# Designing a nanobody against a ribonucleotide reductase ATP-cone domain

The target is the ATP-cone domain of the vitamin B12-dependent ribonucleoside-diphosphate reductase from Mycobacterium tuberculosis.

Target sequence: AKVRRRDGTLVPFDIARIEAAVTRAAREVACDDPDMPGTVAKAVADALGRGIAPVEDIQDCVEARLGEAGLDDVARVYIIYRQRRAELR

Starting nanobody, numbered sequentially along its chain: EVQLVESGGGVVQPGGSLRLSCAASGFTVSGAAMYWYRQAAGIERELIASIGLSGITAYVDSVKGRFTISRDNSENTMYLQMNSLRAEDTGLYYCAADILDDPSDDNYWGQGTLVTVSS

Predicted complex (target, then binder):
């Protein structure tokens, strides 16, 4: 999959970045499942397929996969973390 | 102090192999998502391979099957094994790290190592 950033550039989807971001969010809510971030990241990759997605759709896809796993508290922290990082840039 | 130092670049014939190293200091490689990027002349730096915290790996299509990313925690070093090299693989290769316990939202970067594939 490819990701369209807000400036219009295309970059490849990066499963390792998703895993790292989900891991950060899970630690904030004391979710200690070591396999969950990788599993979610793989599910996001599968859901995005081979198309081009705006970066905002990545956030939605991560949230949906976390919701399906019953991890709404992790999803809320993930979304907040991604918004704060974008504002700090 | 965080540092990433790439090495192993050089001149190689098409079809040849190189192994790049990214020696890390100031953090442990197991505590970061780590990446290889390359930059050809006149083009923006592009992600080509990644290794996540759990050891999950990903590659762009142009290198899949030819390049292998790995890391050795005992040497605190990430590697890129590059096989079946082609002229289009020529460029500066950078390693990058997203350190999980670091409050910065940017990657740390090395200075790059040059790979030239020429016949």
């Amino acid at each position: 999959a490819k990701v369209r950033r807000r400036d219009g550039t295309l970059v490849p989807f990066d499963i390792a970045r998703i895993e790292a971001a989900v891991t950060r969010a899970a630690r904030e809510v004391a979710c200690d499942d070591p396999d969950m971030p990788g599993t979610v990241a793989k599910a996001v990759a599968d859901a995005l397929g081979r198309g081009i997605a705006p970066v905002e759709d990545i956030q939605d896809c991560v949230e949906a996969r976390l919701g399906e796993a019953g991890l709404d508290d992790v999803a809320r922290v993930y979304i907040i973390y991604r918004q704060r990082r974008a504002e700090l840039r | 102090e965080v540092q990433l130092v790439e090495s192993g670049g050089g001149v190689v014939q098409p079809g040849g192999s190189l192994r790049l190293s990214c020696a890390a200091s100031g953090f442990t490689v197991s505590g970061a998502a780590m990446y290889w990027y390359r930059q050809a002349a006149g083009i923006e730096r592009e992600l080509i391979a990644s290794i996540g915290l759990s050891g999950i790996t990903a590659y762009v299509d142009s290198v899949k099957g030819r390049f292998t990313i790995s890391r050795d925690n005992s040497e605190n070093t990430m590697y890129l094994q590059m096989n079946s090299l082609r002229a289009e693989d020529t460029g500066l290769y950078y390693c990058a790290a997203d350190i999980l316990d670091d409050p910065s939202d940017d990657n740390y970067w090395g200075q790059g190592t040059l790979v030239t594939v020429s016949s």

All structures and binding changes here are computed predictions, not measurements.

## CDR3 and CDR2 along the target helix

Binder Leu100, in CDR3, rests against target Ala20, Thr23 and Arg24. Would L100V bind better or worse than the starting design?

Better, by prediction, so this candidate becomes the template, the design carried forward. Val100 keeps all three contacts and adds target Arg27, suggesting that a compact, branched side chain fits this helix more snugly.

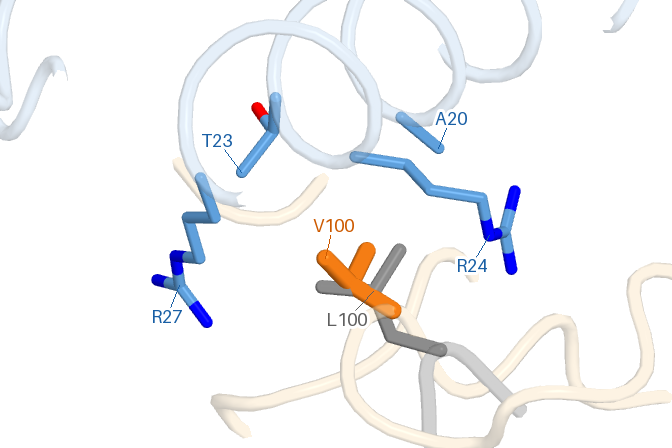
L100V, with the old side chain gray, the new one orange, and target Ala20, Thr23, Arg24 and Arg27 blue. Dashes in these pictures mark polar contacts in a single prediction; only those that persist from model to model count as bonds in the text.

Binder Asp101 forms a salt bridge with target Arg27, while Asp102 grazes target Arg24. Is D101Y+D102Y predicted to improve on the template?

No, it is a large step backward, with no reliable bound arrangement. Two adjacent rings may crowd the loop, though their effects cannot be separated.

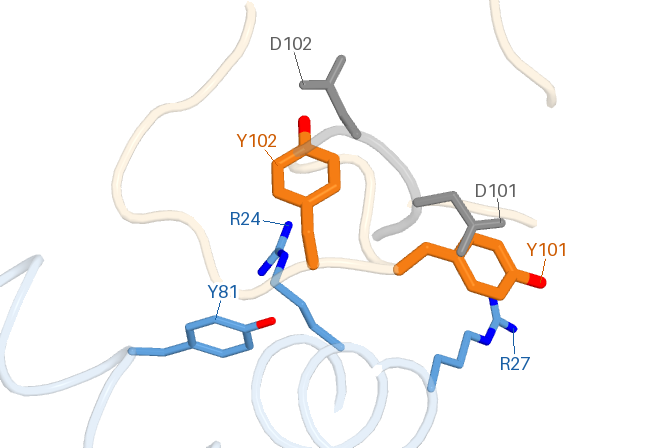
D101Y+D102Y overlaid on the template's pose, with target Arg24, Arg27 and Tyr81.

In CDR2, binder Leu53 touches target Ala20 and makes a backbone hydrogen bond to target Glu19. Does L53H hurt binding?

Yes, predicted binding weakens. His53 keeps the bond but leans on Glu19 instead of Ala20, whose methyl group probably prefers a nonpolar partner.

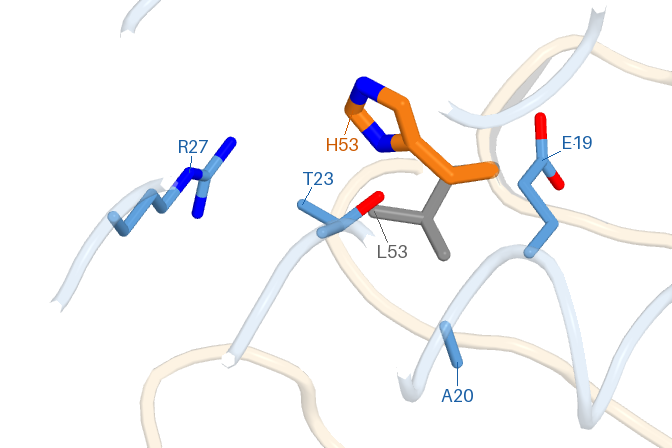
L53H beside target Glu19, Ala20, Thr23 and Arg27.

Binder Asp106 has no lasting contact with the target. Would D106E bind better or worse than the template?

Neither; the prediction is about the same. Glu106 keeps the charge and likewise finds no steady partner.

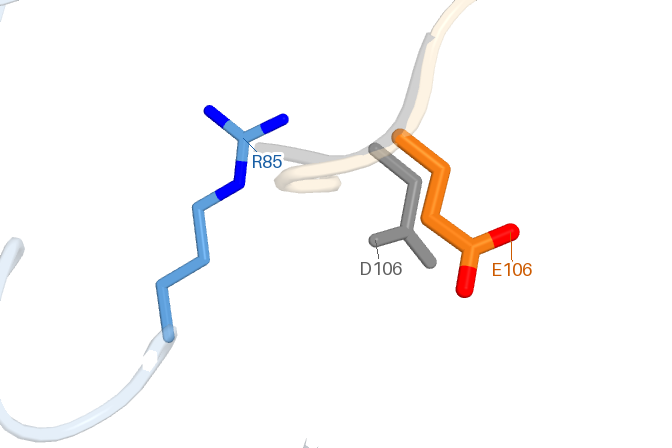
D106E with target Arg85.

Binder Asp101 pairs with the positive charge of target Arg27. Is D101Q predicted to be an improvement?

No, it is roughly equal. Gln101 only brushes Arg27, while binder Leu53 gains contact with target Thr23. The salt bridge appears dispensable, though the template keeps Asp101.

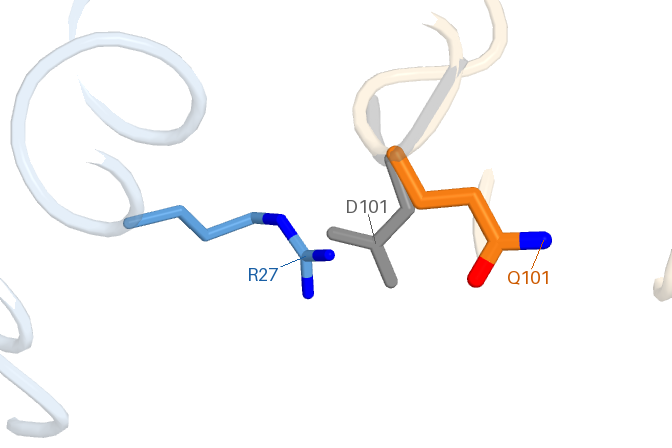
D101Q with target Arg27.

Binder Asp98 forms a salt bridge with target Arg24, and Val100 sits against target Ala20, Thr23, Arg24 and Arg27. Does D98S+V100A hurt binding?

Yes, severely in the prediction, which cannot place the binder confidently. The lost charge, the reduced nonpolar surface or both could be responsible.

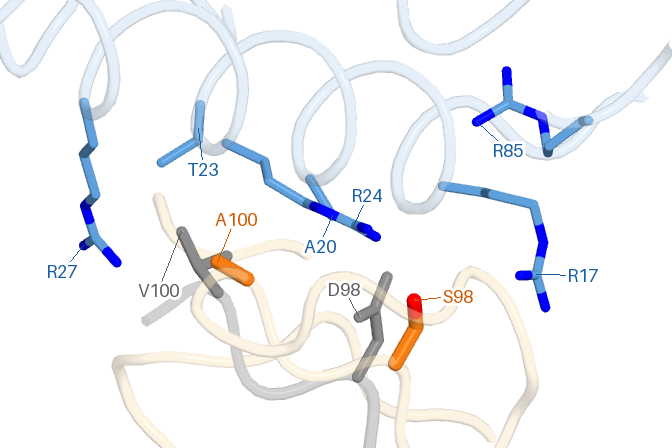
D98S+V100A with target Arg17, Ala20, Thr23, Arg24 and Arg27.

## The flanks of CDR2 and the middle of CDR3

Binder Thr57 makes no steady target contact, and Asp102 skims target Arg24. Would T57I+D102S bind better or worse than the template?

Better, as modelled, and this candidate becomes the template. Ile57 still lacks a steady partner and Ser102 still only skims Arg24, while binder Leu47 gains contact with target Pro12. These contacts neither explain the gain clearly nor show which substitution matters.

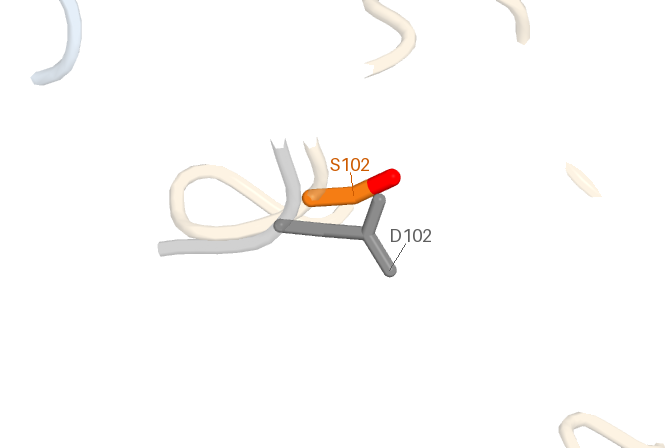
The D102S substitution, with no target residue near enough to draw.

Binder Ser50 hydrogen-bonds to target Asp14. Is S50G expected to improve on the template?

No, it is a major setback, and no dependable pose emerges. Glycine removes the hydroxyl that serves Asp14 and may also loosen the start of CDR2.

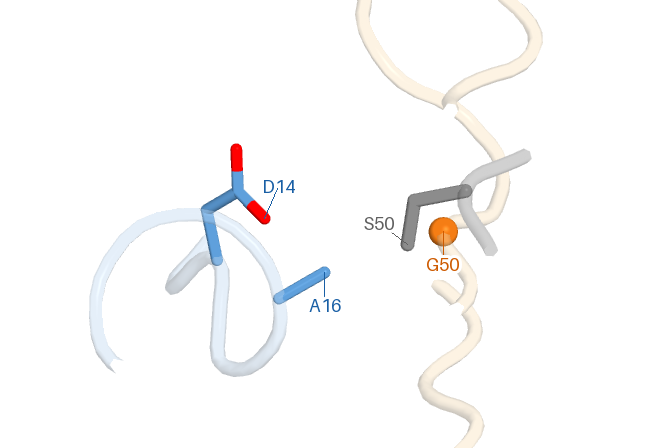
S50G with target Asp14 and Ala16.

Binder Asp101 still holds its salt bridge to target Arg27. Does D101W hurt binding?

Yes, computed binding falls sharply. The binder shifts, Trp101 just grazes target Arg24, and binder Ile56 loses target Lys42. Since glutamine is tolerated here, bulk is a likelier cause than lost charge.

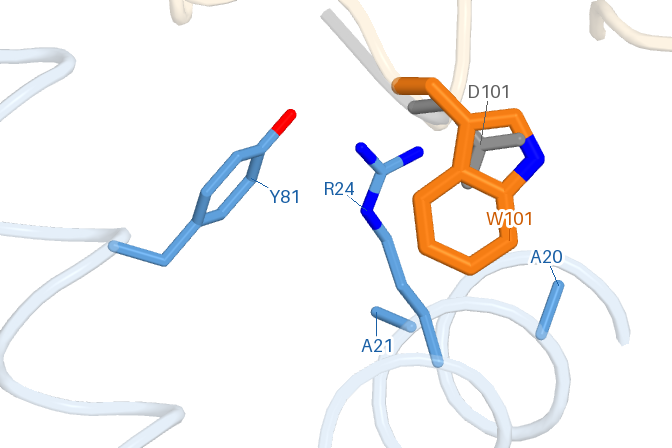
D101W with the template overlaid on the candidate's pose, showing target Ala20, Ala21, Arg24 and Tyr81.

Binder Gly52 lightly touches target Ala16 and Glu19, while Ile56 nestles against target Ile15, Gly38 and Lys42. Would G52S+I56P bind better or worse?

Far worse, by prediction, with no trustworthy placement. Serine may crowd the target helix, or proline may distort the CDR2 backbone.

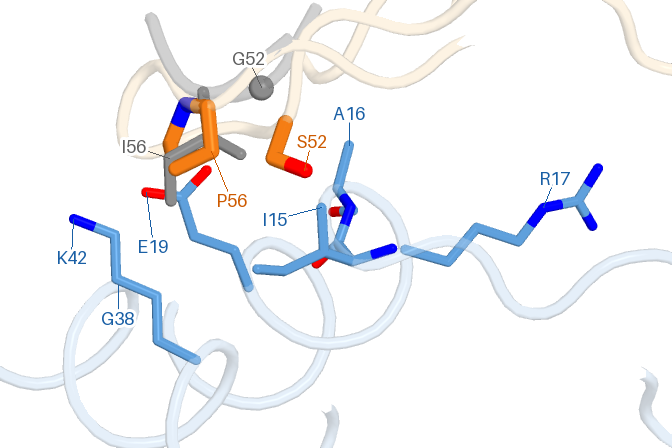
G52S+I56P overlaid on the template's pose, with target Ile15, Ala16, Glu19, Gly38 and Lys42.

## CDR1 and the patch around target Ile15

Binder Ser30, in CDR1, has no regular target partner. Is S30R predicted to be an improvement?

No, it is roughly equal. Even the longer arginine makes no steady contact, which probably explains the indifference.

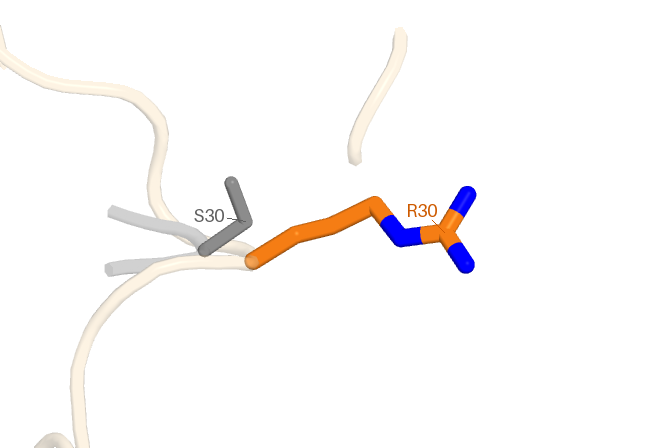
S30R, with no target residue near enough to draw.

Binder Ile56 spans target Ile15, Gly38 and Lys42. Does I56H hurt binding?

Yes, modelled binding weakens. His56 retains only Ile15, while binder Leu47 loses target Pro12 and binder Asp105 loses target Arg85. A flat, polar ring seems ill suited to this patch between helices.

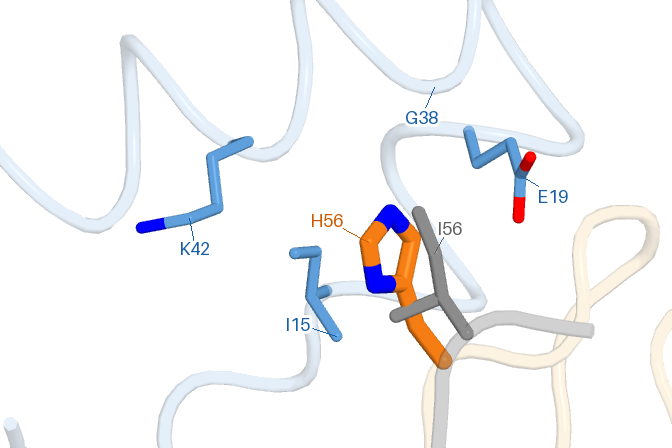
I56H with target Ile15, Glu19, Gly38 and Lys42.

Starting again from binder Ile56 and its three partners, would I56Q bind better or worse than the template?

Worse, the prediction says. Gln56 also keeps only target Ile15, despite new contacts elsewhere from binder Leu53 to target Thr23 and binder Asp105 to target Tyr81. Both polar replacements suggest that this patch favors isoleucine's branched, hydrophobic shape.

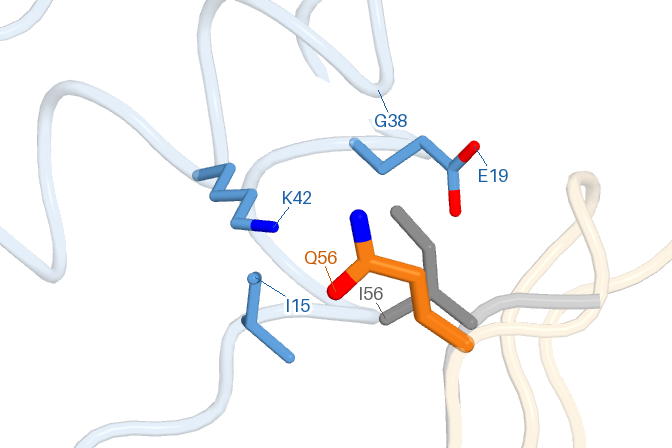
I56Q with target Ile15, Glu19, Gly38 and Lys42.

Binder Ala33 brushes target Ala16 and Ala20. Binder Val100 lies against target Ala20, Thr23 and Arg24, with a backbone hydrogen bond to that arginine. Is A33L+V100Y predicted to improve on the template?

No, it is far worse, and its pose is uncertain. Both side chains grow toward the same helix, so either could obstruct a close approach.

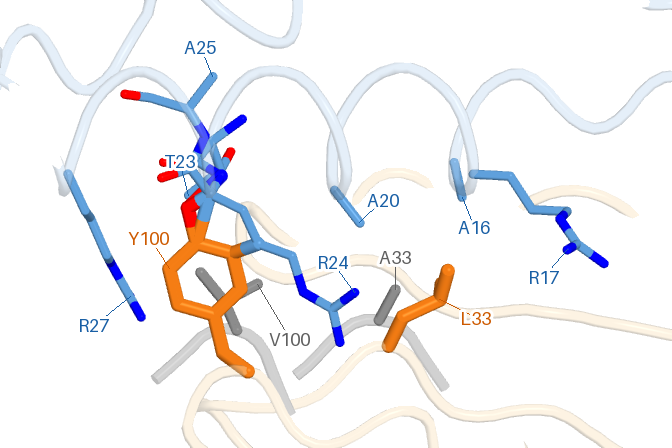
A33L+V100Y with target Ala16, Ala20, Thr23, Arg24 and Arg27.

## Around target Arg17, Arg24 and Arg85

Binder Tyr35 lies against target Arg17. Does Y35Q hurt binding?

No, predicted binding is essentially unchanged. Gln35 only grazes target Asp14 and Arg17, but binder Asn107 gains a hydrogen bond to Arg17 that may compensate. The template keeps Tyr35.

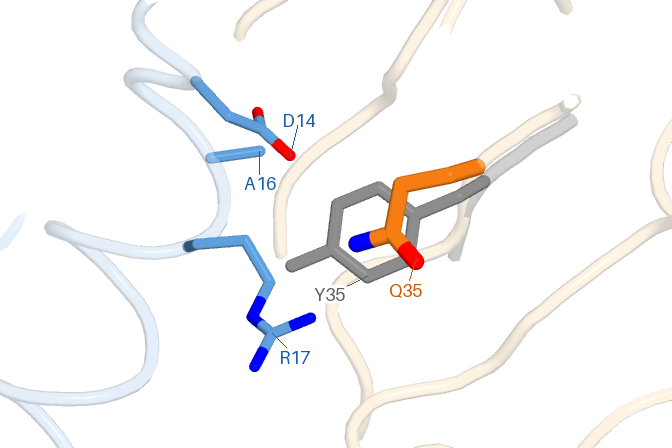
Y35Q with target Asp14, Ala16 and Arg17.

Binder Asp106 still lacks a steady target contact. Would D106E bind better or worse on the current template?

Neither; the computed result is again about the same. The extra methylene brings no lasting contact.

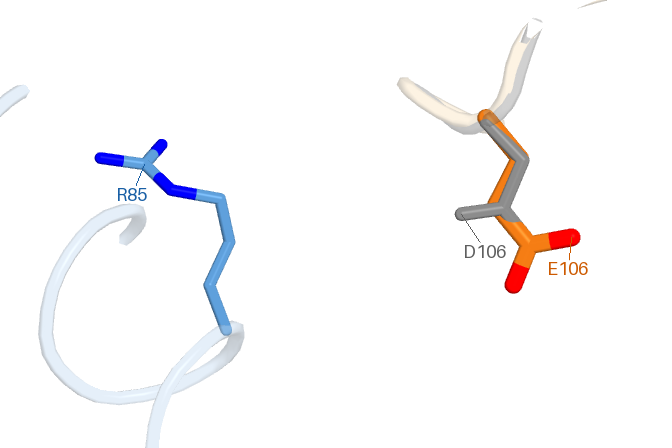
D106E with target Arg85.

Binder Asp98 forms a salt bridge with target Arg24. Binder Asp105 touches target Arg24 and Arg85, forming a salt bridge with the latter. Is D98E+D105Q predicted to be an improvement?

No, it is roughly equal, and the template stands. Glu98 pairs with target Arg17 instead, Gln105 keeps only Arg24, and binder Ser102 gains a backbone hydrogen bond to Arg24. Gains and losses may cancel.

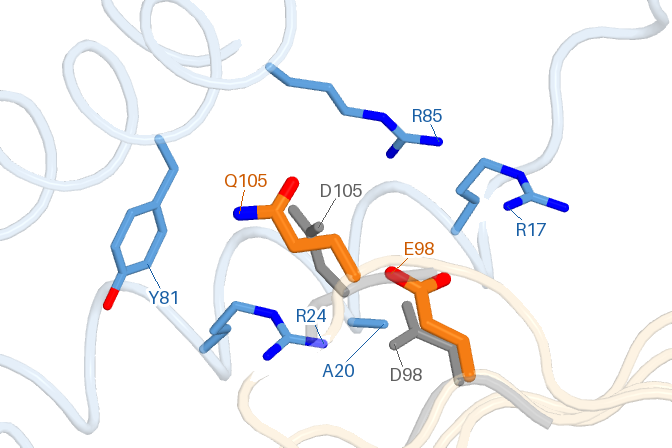
D98E+D105Q with target Arg17, Ala20, Arg24, Tyr81 and Arg85.

With binder Asp98 still paired to target Arg24, does D98Y hurt binding?

No, it is predicted to help, and this candidate becomes the template. Tyr98 lies against target Arg17 and Ala20 and hydrogen-bonds to Arg24, so added packing plausibly outweighs the lost charge. Binder Tyr35 now touches and hydrogen-bonds to target Asp14 and also bonds to the Arg17 backbone, while binder Leu47 and Ser50 release Asp14.

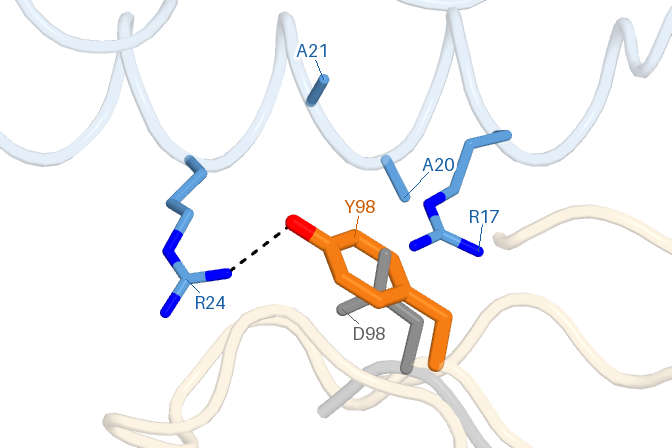
D98Y with target Arg17, Ala20, Ala21 and Arg24.

## The whole interface

The best design carries T57I+D98Y+L100V+D102S. It is predicted to bind far better than the starting nanobody, with a confidently modelled interface.

Final sequence: EVQLVESGGGVVQPGGSLRLSCAASGFTVSGAAMYWYRQAAGIERELIASIGLSGIIAYVDSVKGRFTISRDNSENTMYLQMNSLRAEDTGLYYCAAYIVDSPSDDNYWGQGTLVTVSS

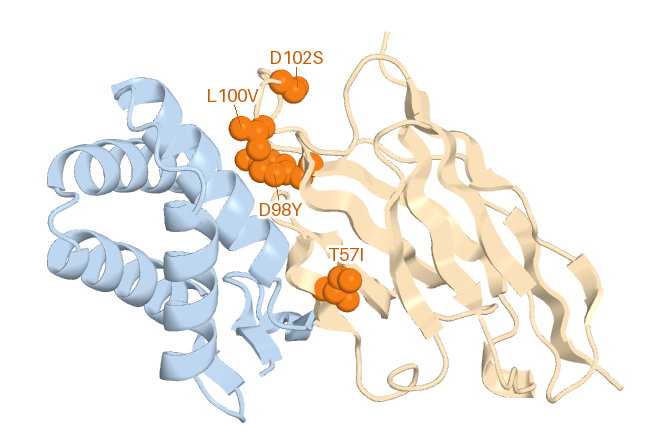
The final complex, with the target pale blue, the binder pale orange and the substituted side chains as orange spheres.

The predictions favor a binder that fits closely along the target helix from Ile15 to Arg27. In CDR3, that means a compact valine at 100 and a tyrosine at 98, which combines packing with a hydrogen bond. In CDR2, they favor hydrophobic side chains: Leu53 against target Ala20 and Thr23, and Ile56 against target Ile15, Gly38 and Lys42. Binder Ile57 and Ser102 are supported only as a pair.

Polar contacts surround this core. Target Glu19 takes hydrogen bonds from binder Ser54 and the Leu53 backbone, target Asp14 appears to want a hydroxyl from binder Ser50 or Tyr35, and target Arg17 and Arg24 bond to the CDR3 backbone. Binder positions 30 and 106 seem to offer little, and 101 accepts aspartate or glutamine.

In the binder, the predictions argue against a bulky ring at 101, glycine at 50, histidine at 53 and polar residues at 56. They also disfavor shrinking 98 and 100 together, enlarging 33 and 100 together, and pairing serine at 52 with proline at 56.